Engineer: The target is ferrous iron transport protein A from Eubacteriales: MNHIGMLSDLGEGQKAIVSAVDYPEESMRRRLQDLGLIKGTEVICIRKSPLGDPVAYQIRGAIIALRVEDSSCIRIMYSEEM

The starting binder is a nanobody, numbered sequentially rather than by an antibody scheme: QVQLVESGGGLVQAGGSLRLSCAASRSLLDIGLLGWYRQAPGKQRELVADINSPGNAYYADSVKGRFTIARDNAKNTAYLQMNSLKPEDTAVYYCNAMDYLYVVELLWGQGTQVTVSS

Modelled complex:
Amino acid sequence: MNHIGMLSDLGEGQKAIVSAVDYPEESMRRRLQDLGLIKGTEVICIRKSPLGDPVAYQIRGAIIALRVEDSSCIRIMYSEEM
Amino acid sequence: QVQLVESGGGLVQAGGSLRLSCAASRSLLDIGLLGWYRQAPGKQRELVADINSPGNAYYADSVKGRFTIARDNAKNTAYLQMNSLKPEDTAVYYCNAMDYLYVVELLWGQGTQVTVSS
């Protein structure tokens, strides 16, 4: 079953598809989109520290470190299999 | 591009101490997270300790109370002080860093071998 959530909810090793970028500030929204955070892009959470911030994601073959305040503005769809 | 060089490993008797160093090619003030990992033969690489920019630290349960992570921004160097070493601490130790909002390859250097004899 597919779940809708935020990129910040994605666990280490999990994959998801970006569904929207709801970042309110336009220049940062454009920067995130230029890094490949656009609808339909697959993302993988590569490294998530127990300290929480930052988190590394793989996006179109590049690894990008995001803060939770940024990744909580990126909507995703993923399959949760426990 | 950030380059990280690990050093300070070696052979040590159980109960002894070692101090690992991770020298960075650029200022650590801008690096959001520095971490030490280790990998023993036939095992998965595991996180040993992290330290973030404000100085908060995390330690794996297996090393709490024995290991201390620190950063020295003036020397662009991070340290892992390892006390009360045990044979199960034997591994190759790796340093890693992440920058906010930059395209970063997670670089794993050669690592530094730590061998603890009983």
């Amino acid at each position: 079953m597919n779940h809708i959530g935020m990129l910040s909810d994605l666990g280490e090793g999990q994959k998801a598809i970006v569904s929207a970028v709801d970042y309110p500030e336009e220049s940062m929204r454009r920067r995130l989109q230029d890094l490949g955070l656009i609808k339909g892009t697959e993302v993988i959470c590569i490294r998530k520290s127990p300290l929480g911030d930052p988190v590394a994601y793989q996006i179109r073959g590049a690894i990008i470190a995001l803060r939770v305040e940024d990744s909580s503005c990126i909507r995703i769809m993923y399959s949760e299999e426990m | 591009q950030v380059q990280l060089v690990e050093s300070g490993g070696g052979l040590v008797q159980a109960g002894g101490s070692l101090r690992l160093s991770c020298a960075a090619s650029r200022s650590l003030l801008d690096i959001g997270l520095l971490g030490w990992y280790r990998q023993a033969p036939g095992k998965q690489r595991e996180l040993v300790a992290d330290i973030n920019s404000p100085g908060n630290a995390y330690y794996a349960d297996s090393v709490k109370g024995r290991f201390t992570i620190a950063r020295d921004n003036a020397k662009n160097t991070a340290y892992l002080q390892m006390n009360s070493l045990k044979p199960e601490d034997t591994a190759v130790y790796y340093c890693n860093a992440m920058d906010y909002l930059y395209v970063v390859e997670l670089l794993w250097g050669q690592g530094t071998q730590v061998t603890v004899s009983s």

Which part of the target are we discussing?

Analyst: A surface where strands carry Arg47, Ala56 and the nonpolar stretch from Ala62 to Leu66. Loops supply Ser49, Pro50, Leu51, Pro54 and Arg67, and helices add Met28, Arg31, Leu35 and Asp70. Every structure and binding effect here is inferred by computation, not measured. The starting nanobody has no reliably placed binding pose. Each variant is made from the parent, meaning the best binder so far.

Engineer: Does changing the binder's proline 54 to arginine and valine 104 to asparagine leave binding unchanged?

Analyst: Yes, predicted binding is about the same, and the parent stays. These positions lie in the binding loops CDR2 and CDR3, but neither design docks clearly enough to assign them contacts.

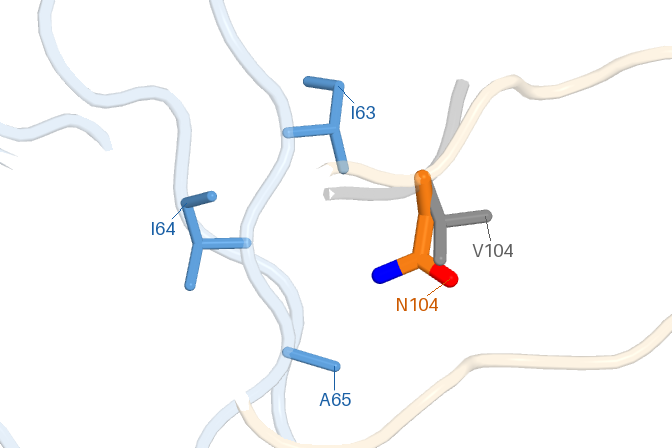
Valine 104 to asparagine, with the old side chain in gray, the new one in orange and target Ile63, Ile64 and Ala65 in blue. Each close-up shows one of several predicted models, with close polar atoms joined by dashes; the text counts only contacts that most of the models share.

Engineer: Relative to the parent, would methionine 98 to glutamate with tyrosine 100 to tryptophan be expected to raise or lower binding?

Analyst: Lower it, by the prediction. CDR3 gains a negative charge and a larger ring, but without a dependable pose the cause is unclear.

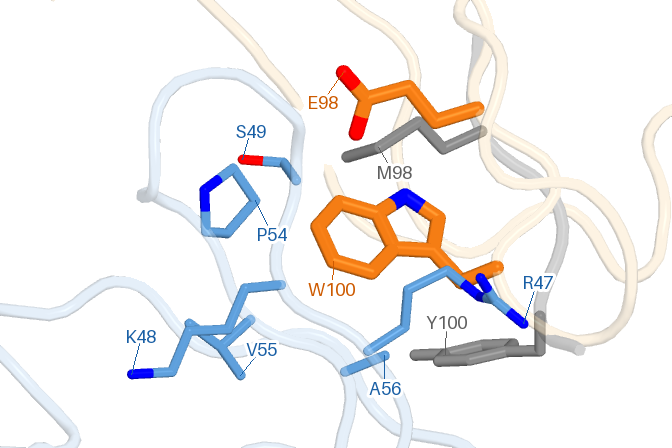
Tyrosine 100 to tryptophan and methionine 98 to glutamate near target Arg47, Pro54 and Ala56, with the parent laid onto the variant's pose.

Engineer: With asparagine 52 to methionine and valine 103 to tryptophan, does the binder hold on as well as before?

Analyst: No, it is predicted to hold less well. Extra hydrophobic bulk in CDR2 and CDR3 leaves the pose unsettled, so no contact explains the loss.

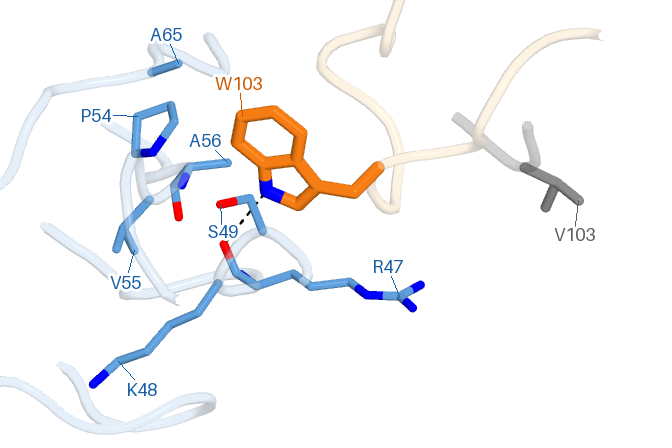
Valine 103 to tryptophan near target Arg47, Pro54 and Ala65, with the parent laid onto the variant's pose.

Engineer: Should asparagine 52 to tryptophan with asparagine 96 to tyrosine keep, gain or lose binding?

Analyst: It is expected to lose binding. Small amides in CDR2 and CDR3 become large aromatics, and the placement is again too uncertain to say why that costs.

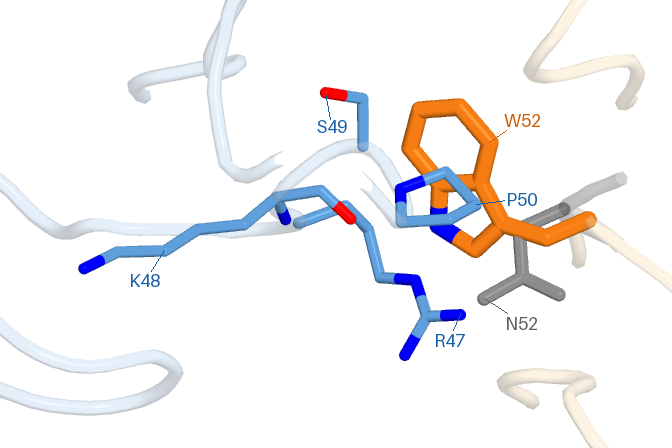
Asparagine 52 to tryptophan near target Arg47 through Pro50, with the parent laid onto the variant's pose.

Engineer: Would glycine 32 to leucine, serine 53 to aspartate and valine 103 to proline compromise the binder's hold?

Analyst: Unlikely; the predicted hold tightens, and this becomes the parent. A well-defined pose now appears. Leu32 in CDR1 rests against target Pro54, Ala65 and Arg67, Asp53 in CDR2 forms a salt bridge with that arginine, and Pro103 in CDR3 meets target Ile64. Nonpolar packing beside a complementary charge plausibly anchors the binder, though the credit cannot be divided among the substitutions.

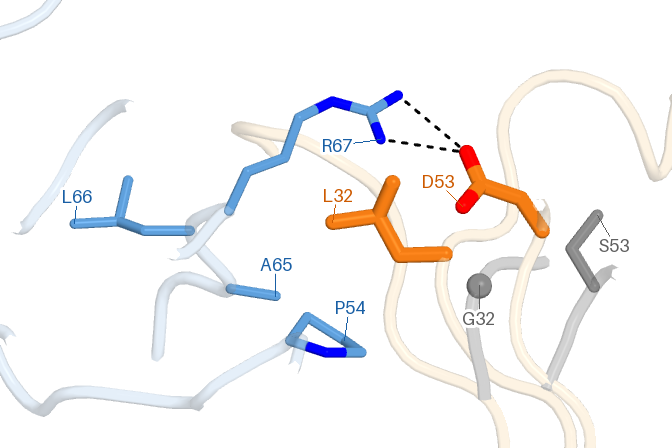
Glycine 32 to leucine and serine 53 to aspartate, with target Pro54, Ala65, Leu66 and Arg67.

Engineer: Does leucine 32 to threonine with aspartate 50 to proline leave binding unchanged?

Analyst: No, predicted binding goes down, and the pose becomes uncertain. In the parent, Leu32 covers the patch around target Pro54, while Asp50 in CDR2 hydrogen-bonds to target Ser49. Threonine offers less nonpolar surface, and proline cannot make that side-chain bond and may strain the backbone. Either could be responsible.

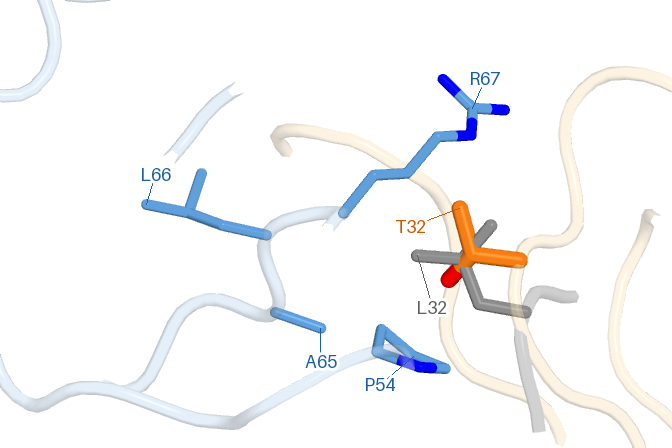
Leucine 32 to threonine, with target Pro54, Ala65, Leu66 and Arg67.

Engineer: Would tyrosine 58 to isoleucine with tyrosine 102 to asparagine raise or lower binding against the parent?

Analyst: Lower it, the prediction says, and no clear pose remains. The parent's Tyr58 in CDR2 lies against target Pro50 and Leu51, whereas Tyr102 in CDR3 only grazes target Arg31 and Ile63 through Ala65. Aromatic rings sit well on proline, so losing Tyr58 is a plausible cause, but it is not isolated.

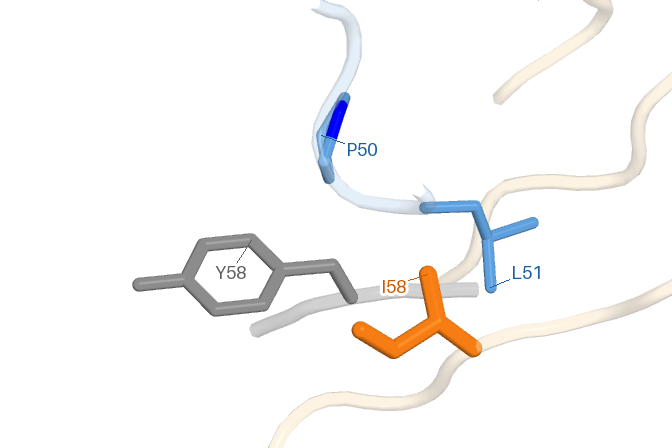
Tyrosine 58 to isoleucine, with target Pro50 and Leu51.

Engineer: Does the variant with methionine 98 to leucine and aspartate 99 to isoleucine hold the target as well as before?

Analyst: Yes, and it is predicted to hold better, making it the parent. In CDR3, Met98 touches target Arg47, Pro54, Ala56 and Ala65, while Leu98 keeps only Ala56. Position 99 skims target Ala65 either way. Elsewhere, binder Asp30 gains a salt bridge to target Arg67, binder Asp50 trades its bond with target Ser49 for a salt bridge to Arg47, and binder Pro103 reaches target Leu35 as Val104 leaves target Ala65. The benefit may come from this wider resettling.

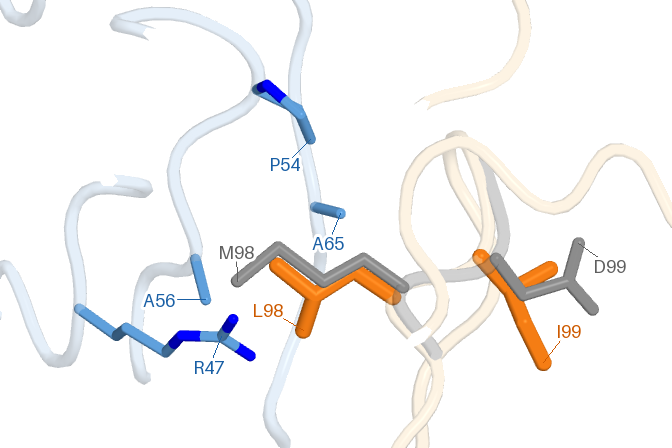
Methionine 98 to leucine and aspartate 99 to isoleucine, with target Arg47, Pro54, Ala56 and Ala65.

Engineer: Is tyrosine 102 to serine expected to keep, gain or lose binding?

Analyst: It is expected to lose binding. The tyrosine only brushes target Ile63 and Ile64, and serine still brushes Ile63, so direct contacts explain little. Binder Asp50 switches from target Arg47 back to Ser49, and binder Leu98 now meets that arginine. The ring may help shape CDR3.

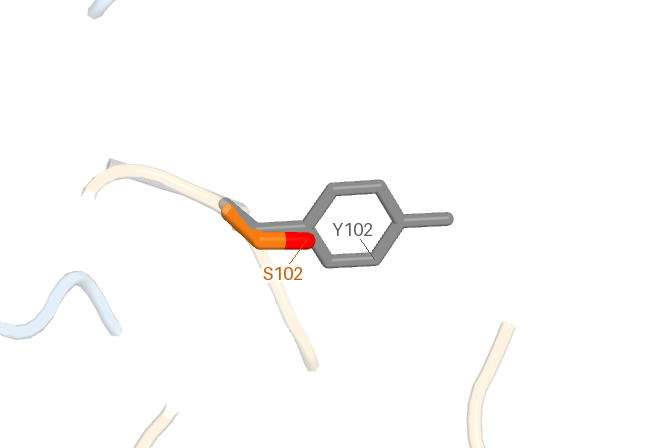
Tyrosine 102 to serine, with no target residue near enough to draw.

Engineer: Would glutamate 105 to glycine compromise the hold?

Analyst: Unlikely; the modelled hold tightens, and the substitution is carried forward. This CDR3 glutamate has no consistent target contact, while glycine makes a backbone-to-backbone hydrogen bond with target Ile63. Binder Val104 gives up its own such bond, and Pro103 leaves target Leu35 and Ile64. Glycine's flexibility may ease pairing with the target strand, and shedding an unpartnered charge may also help.

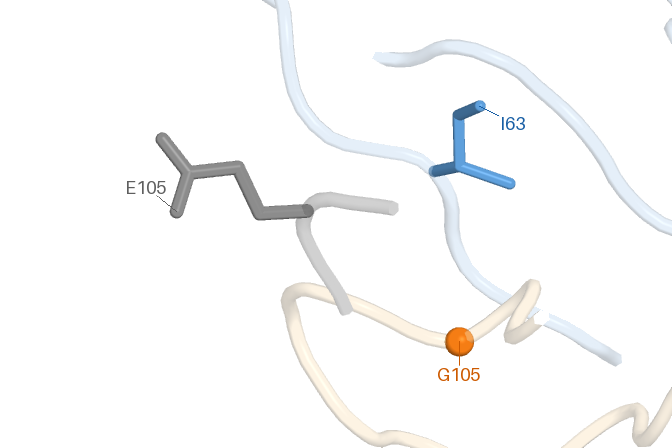
Glutamate 105 to glycine beside target Ile63, with the parent laid onto the variant's pose.

Engineer: Say whether tyrosine 102 to glutamine with glycine 105 to asparagine hurts or helps.

Analyst: It hurts predicted binding badly. Gln102 keeps the light touch on target Ile63 and Ile64, but Asn105 loses the backbone bond to Ile63, and binder Tyr100 comes off target Leu66. New contacts with target Ser49 and Ala65 apparently do not compensate. This fits a preference for glycine at 105, although replacing Tyr102 with serine is costly by itself.

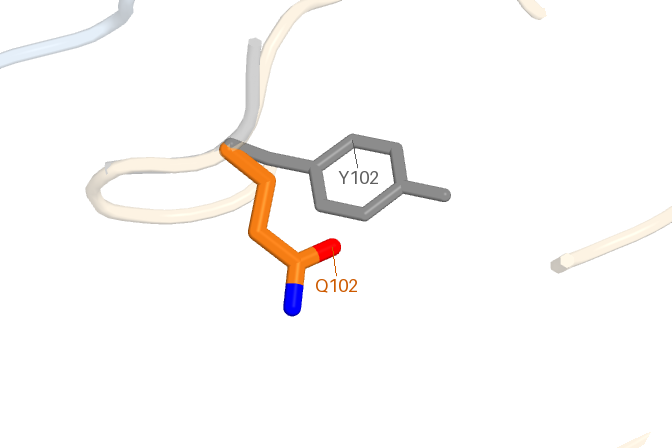
Tyrosine 102 to glutamine, with no target residue near enough to draw.

Engineer: Does tyrosine 58 to leucine with leucine 101 to glutamate leave binding unchanged?

Analyst: No, predicted binding falls sharply, and the binder loses its defined placement. The parent's Leu101 in CDR3 nestles among target Met28, Arg31 and Leu35 while its backbone bonds to that of target Ala65. Burying a carboxylate in that largely nonpolar spot is probably expensive. The ring against target Pro50 and Leu51 also disappears, so the blame may be shared.

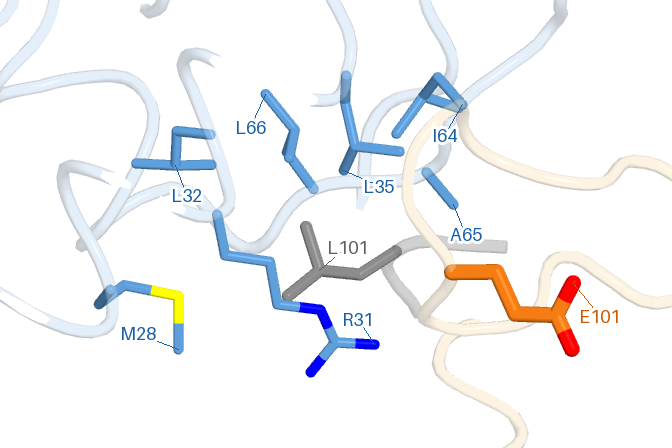
Leucine 101 to glutamate near target Met28, Arg31, Leu35 and Ala65, with the variant laid onto the parent's pose.

Engineer: On the present parent, would proline 54 to arginine with valine 104 to asparagine raise or lower binding?

Analyst: Raise it, according to the prediction, and both are kept. Val104 scarcely reaches target Ile63, whereas Asn104 sits against target Ala62 and hydrogen-bonds to the Ile63 backbone through both its backbone and side chain. Binder Pro54 has no stable contact, and Arg54 lands near target Arg67, a like charge that does not explain a gain. Binder Leu98 and Pro103 pick up target Ala65 and Leu35 respectively, while Asn56 loses its packing against target Leu51. The same pair is neutral in the starting binder, so its value seems to depend on an established pose.

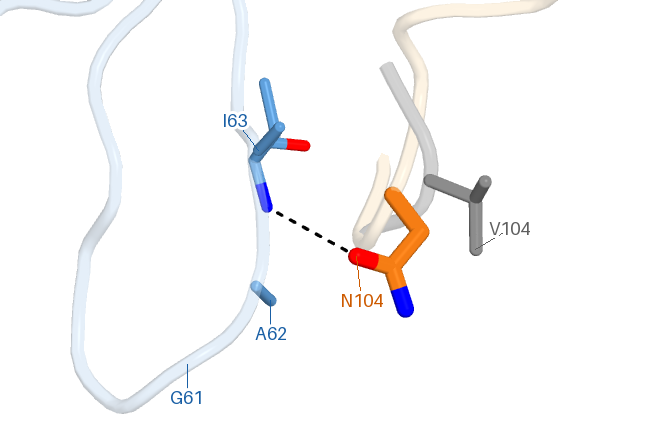
Valine 104 to asparagine, with target Gly61, Ala62 and Ile63.

Engineer: With leucine 32 to phenylalanine and leucine 106 to isoleucine, does the binder hold on as well?

Analyst: No, its predicted hold is far weaker. Phe32 keeps target Pro54 and Arg67 and adds Leu66, and position 106 in CDR3 stays on target Ile63. However, framework Tyr37 loses its packing against target Arg47, and binder Leu98 leaves target Ala56. The larger ring or isoleucine's different branching may shift the binder out of its fit.

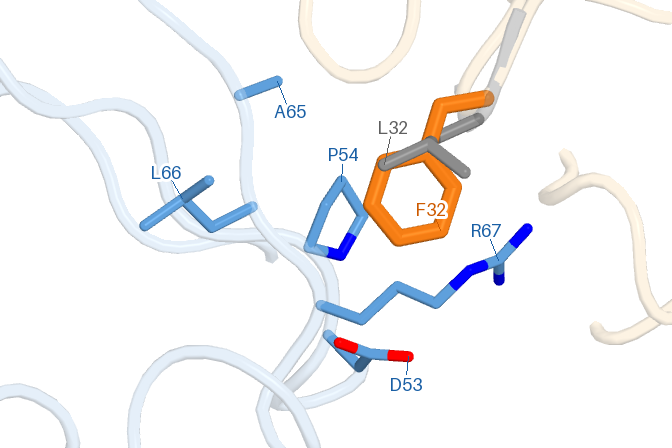
Leucine 32 to phenylalanine, with target Asp53, Pro54 and Ala65 through Arg67.

Engineer: Should leucine 33 to serine with leucine 106 to methionine keep, gain or lose binding?

Analyst: It is expected to gain binding, and becomes the parent. Ser33 in CDR1 touches target Pro54 just as leucine does. Met106 retains target Ile63 and also reaches Arg47, which suits a longer, flexible side chain. Binder Asp50 gains target Pro50, and Leu98 exchanges target Ala56 for Pro54. Methionine's reach may matter, but so may the room serine frees.

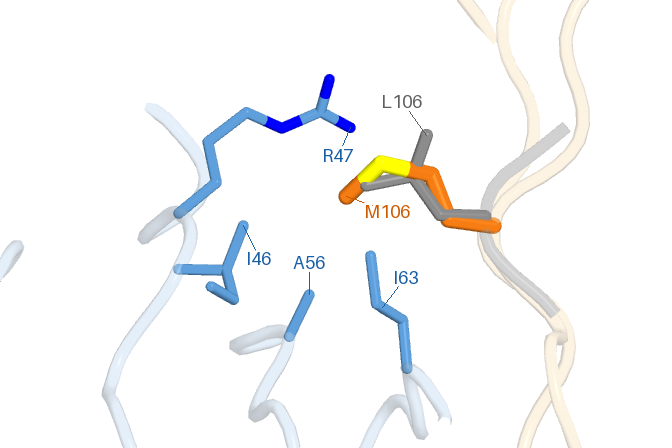
Leucine 106 to methionine, with target Ile46, Arg47, Ala56 and Ile63.

Engineer: Would asparagine 56 to glycine with asparagine 104 to threonine compromise the hold?

Analyst: Unlikely; the computed hold stays about the same, and the parent is retained. Position 56 in CDR2 grazes target Leu51 either way. Thr104 loses asparagine's contact with target Ala62 and its hydrogen bonds to Ile63, keeping only a faint touch. Those bonds may be dispensable, unless the glycine offsets their loss.

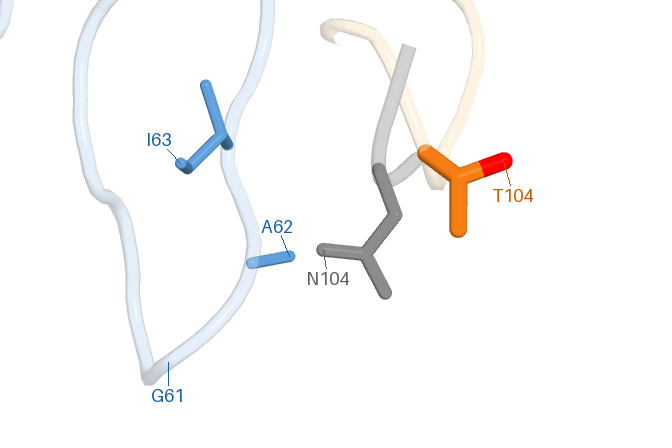
Asparagine 104 to threonine, with target Gly61, Ala62 and Ile63.

Engineer: Say whether aspartate 50 to asparagine, tyrosine 58 to phenylalanine and asparagine 96 to arginine together hurt or help.

Analyst: They hurt predicted binding greatly. Positions 50 and 58 still meet target Pro50, and Phe58 adds target Leu51. But Asn96 hydrogen-bonds to target Arg47, and Arg96 puts a positive charge beside it instead. Binder Tyr37 loses both its hydrogen bond and packing with that target arginine, and Leu98 leaves target Ala65. Repulsion is a likely cause, perhaps worsened by removing Asp50's negative charge.

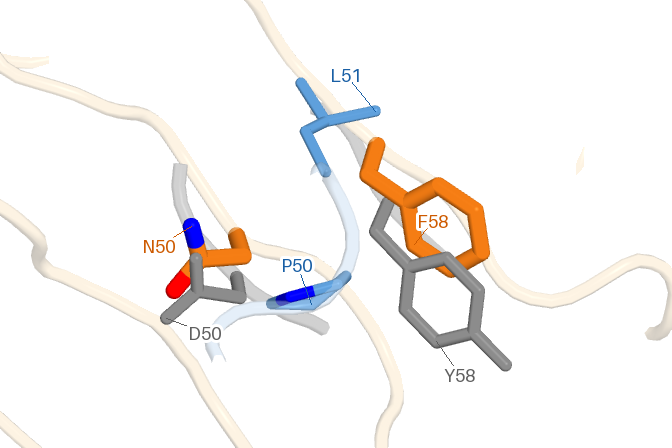
Tyrosine 58 to phenylalanine and aspartate 50 to asparagine, with target Pro50 and Leu51.

Engineer: Does leucine 32 to phenylalanine with tyrosine 100 to glutamate leave binding unchanged?

Analyst: No, predicted binding drops steeply. Tyr100 lies across target Leu66, Arg67 and Asp70 and hydrogen-bonds to the aspartate. Glu100 gains a salt bridge to Arg67 but abandons Leu66 and brings a like charge near Asp70. Phe32 adds target Asp53 to its contacts, binder Asn52 gains target Leu51, and Asp50 leaves target Pro50. The salt bridge may be a poor trade for the ring, though Phe32 appears in another heavy loss and could contribute.

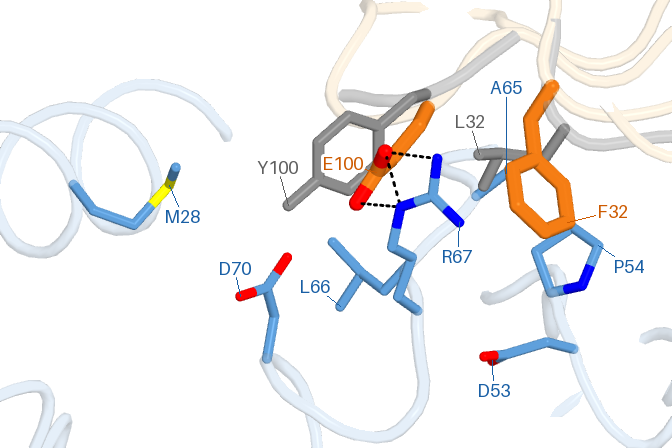
Tyrosine 100 to glutamate and leucine 32 to phenylalanine, with target Asp53, Pro54, Leu66, Arg67 and Asp70.

Engineer: Which design comes out best overall?

Analyst: The parent that adds Ser33 and Met106, predicted to bind far better than the start and with a confidently modelled interface. It also carries Leu32, Asp53, Arg54, Leu98, Ile99, Pro103, Asn104 and Gly105. Its sequence is: QVQLVESGGGLVQAGGSLRLSCAASRSLLDILSLGWYRQAPGKQRELVADINDRGNAYYADSVKGRFTIARDNAKNTAYLQMNSLKPEDTAVYYCNALIYLYPNGMLWGQGTQVTVSS

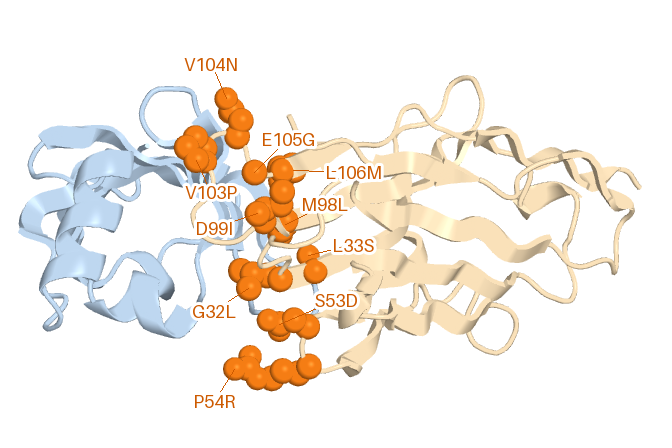
The final complex, with the target in pale blue, the binder in pale orange and side chains that differ from the start as orange spheres.

Engineer: What does this target want from a binder?

Analyst: The predictions favor a CDR3 that pairs its backbone with target Ile63 and Ala65 and covers the nearby nonpolar surface. That means leucine at binder 101 against the target helix, tyrosine at 100 reaching target Asp70, and aliphatic or flexible nonpolar chains such as Leu98 and Met106. Single substitutions support glycine at 105 and tyrosine at 102, despite the latter's faint contacts; the rest is inferred from grouped changes. Position 104 appears to accept asparagine or threonine.

They also favor leucine at binder 32 on target Pro54, a ring at 58 on target Pro50, and suitable partners for the target's arginines: binder Asp30 and Asp53 for Arg67, and binder Tyr37 and Asn96 for Arg47. They argue against phenylalanine or threonine at binder 32, arginine at 96, glutamate at 100 or 101, and small polar replacements for Tyr102.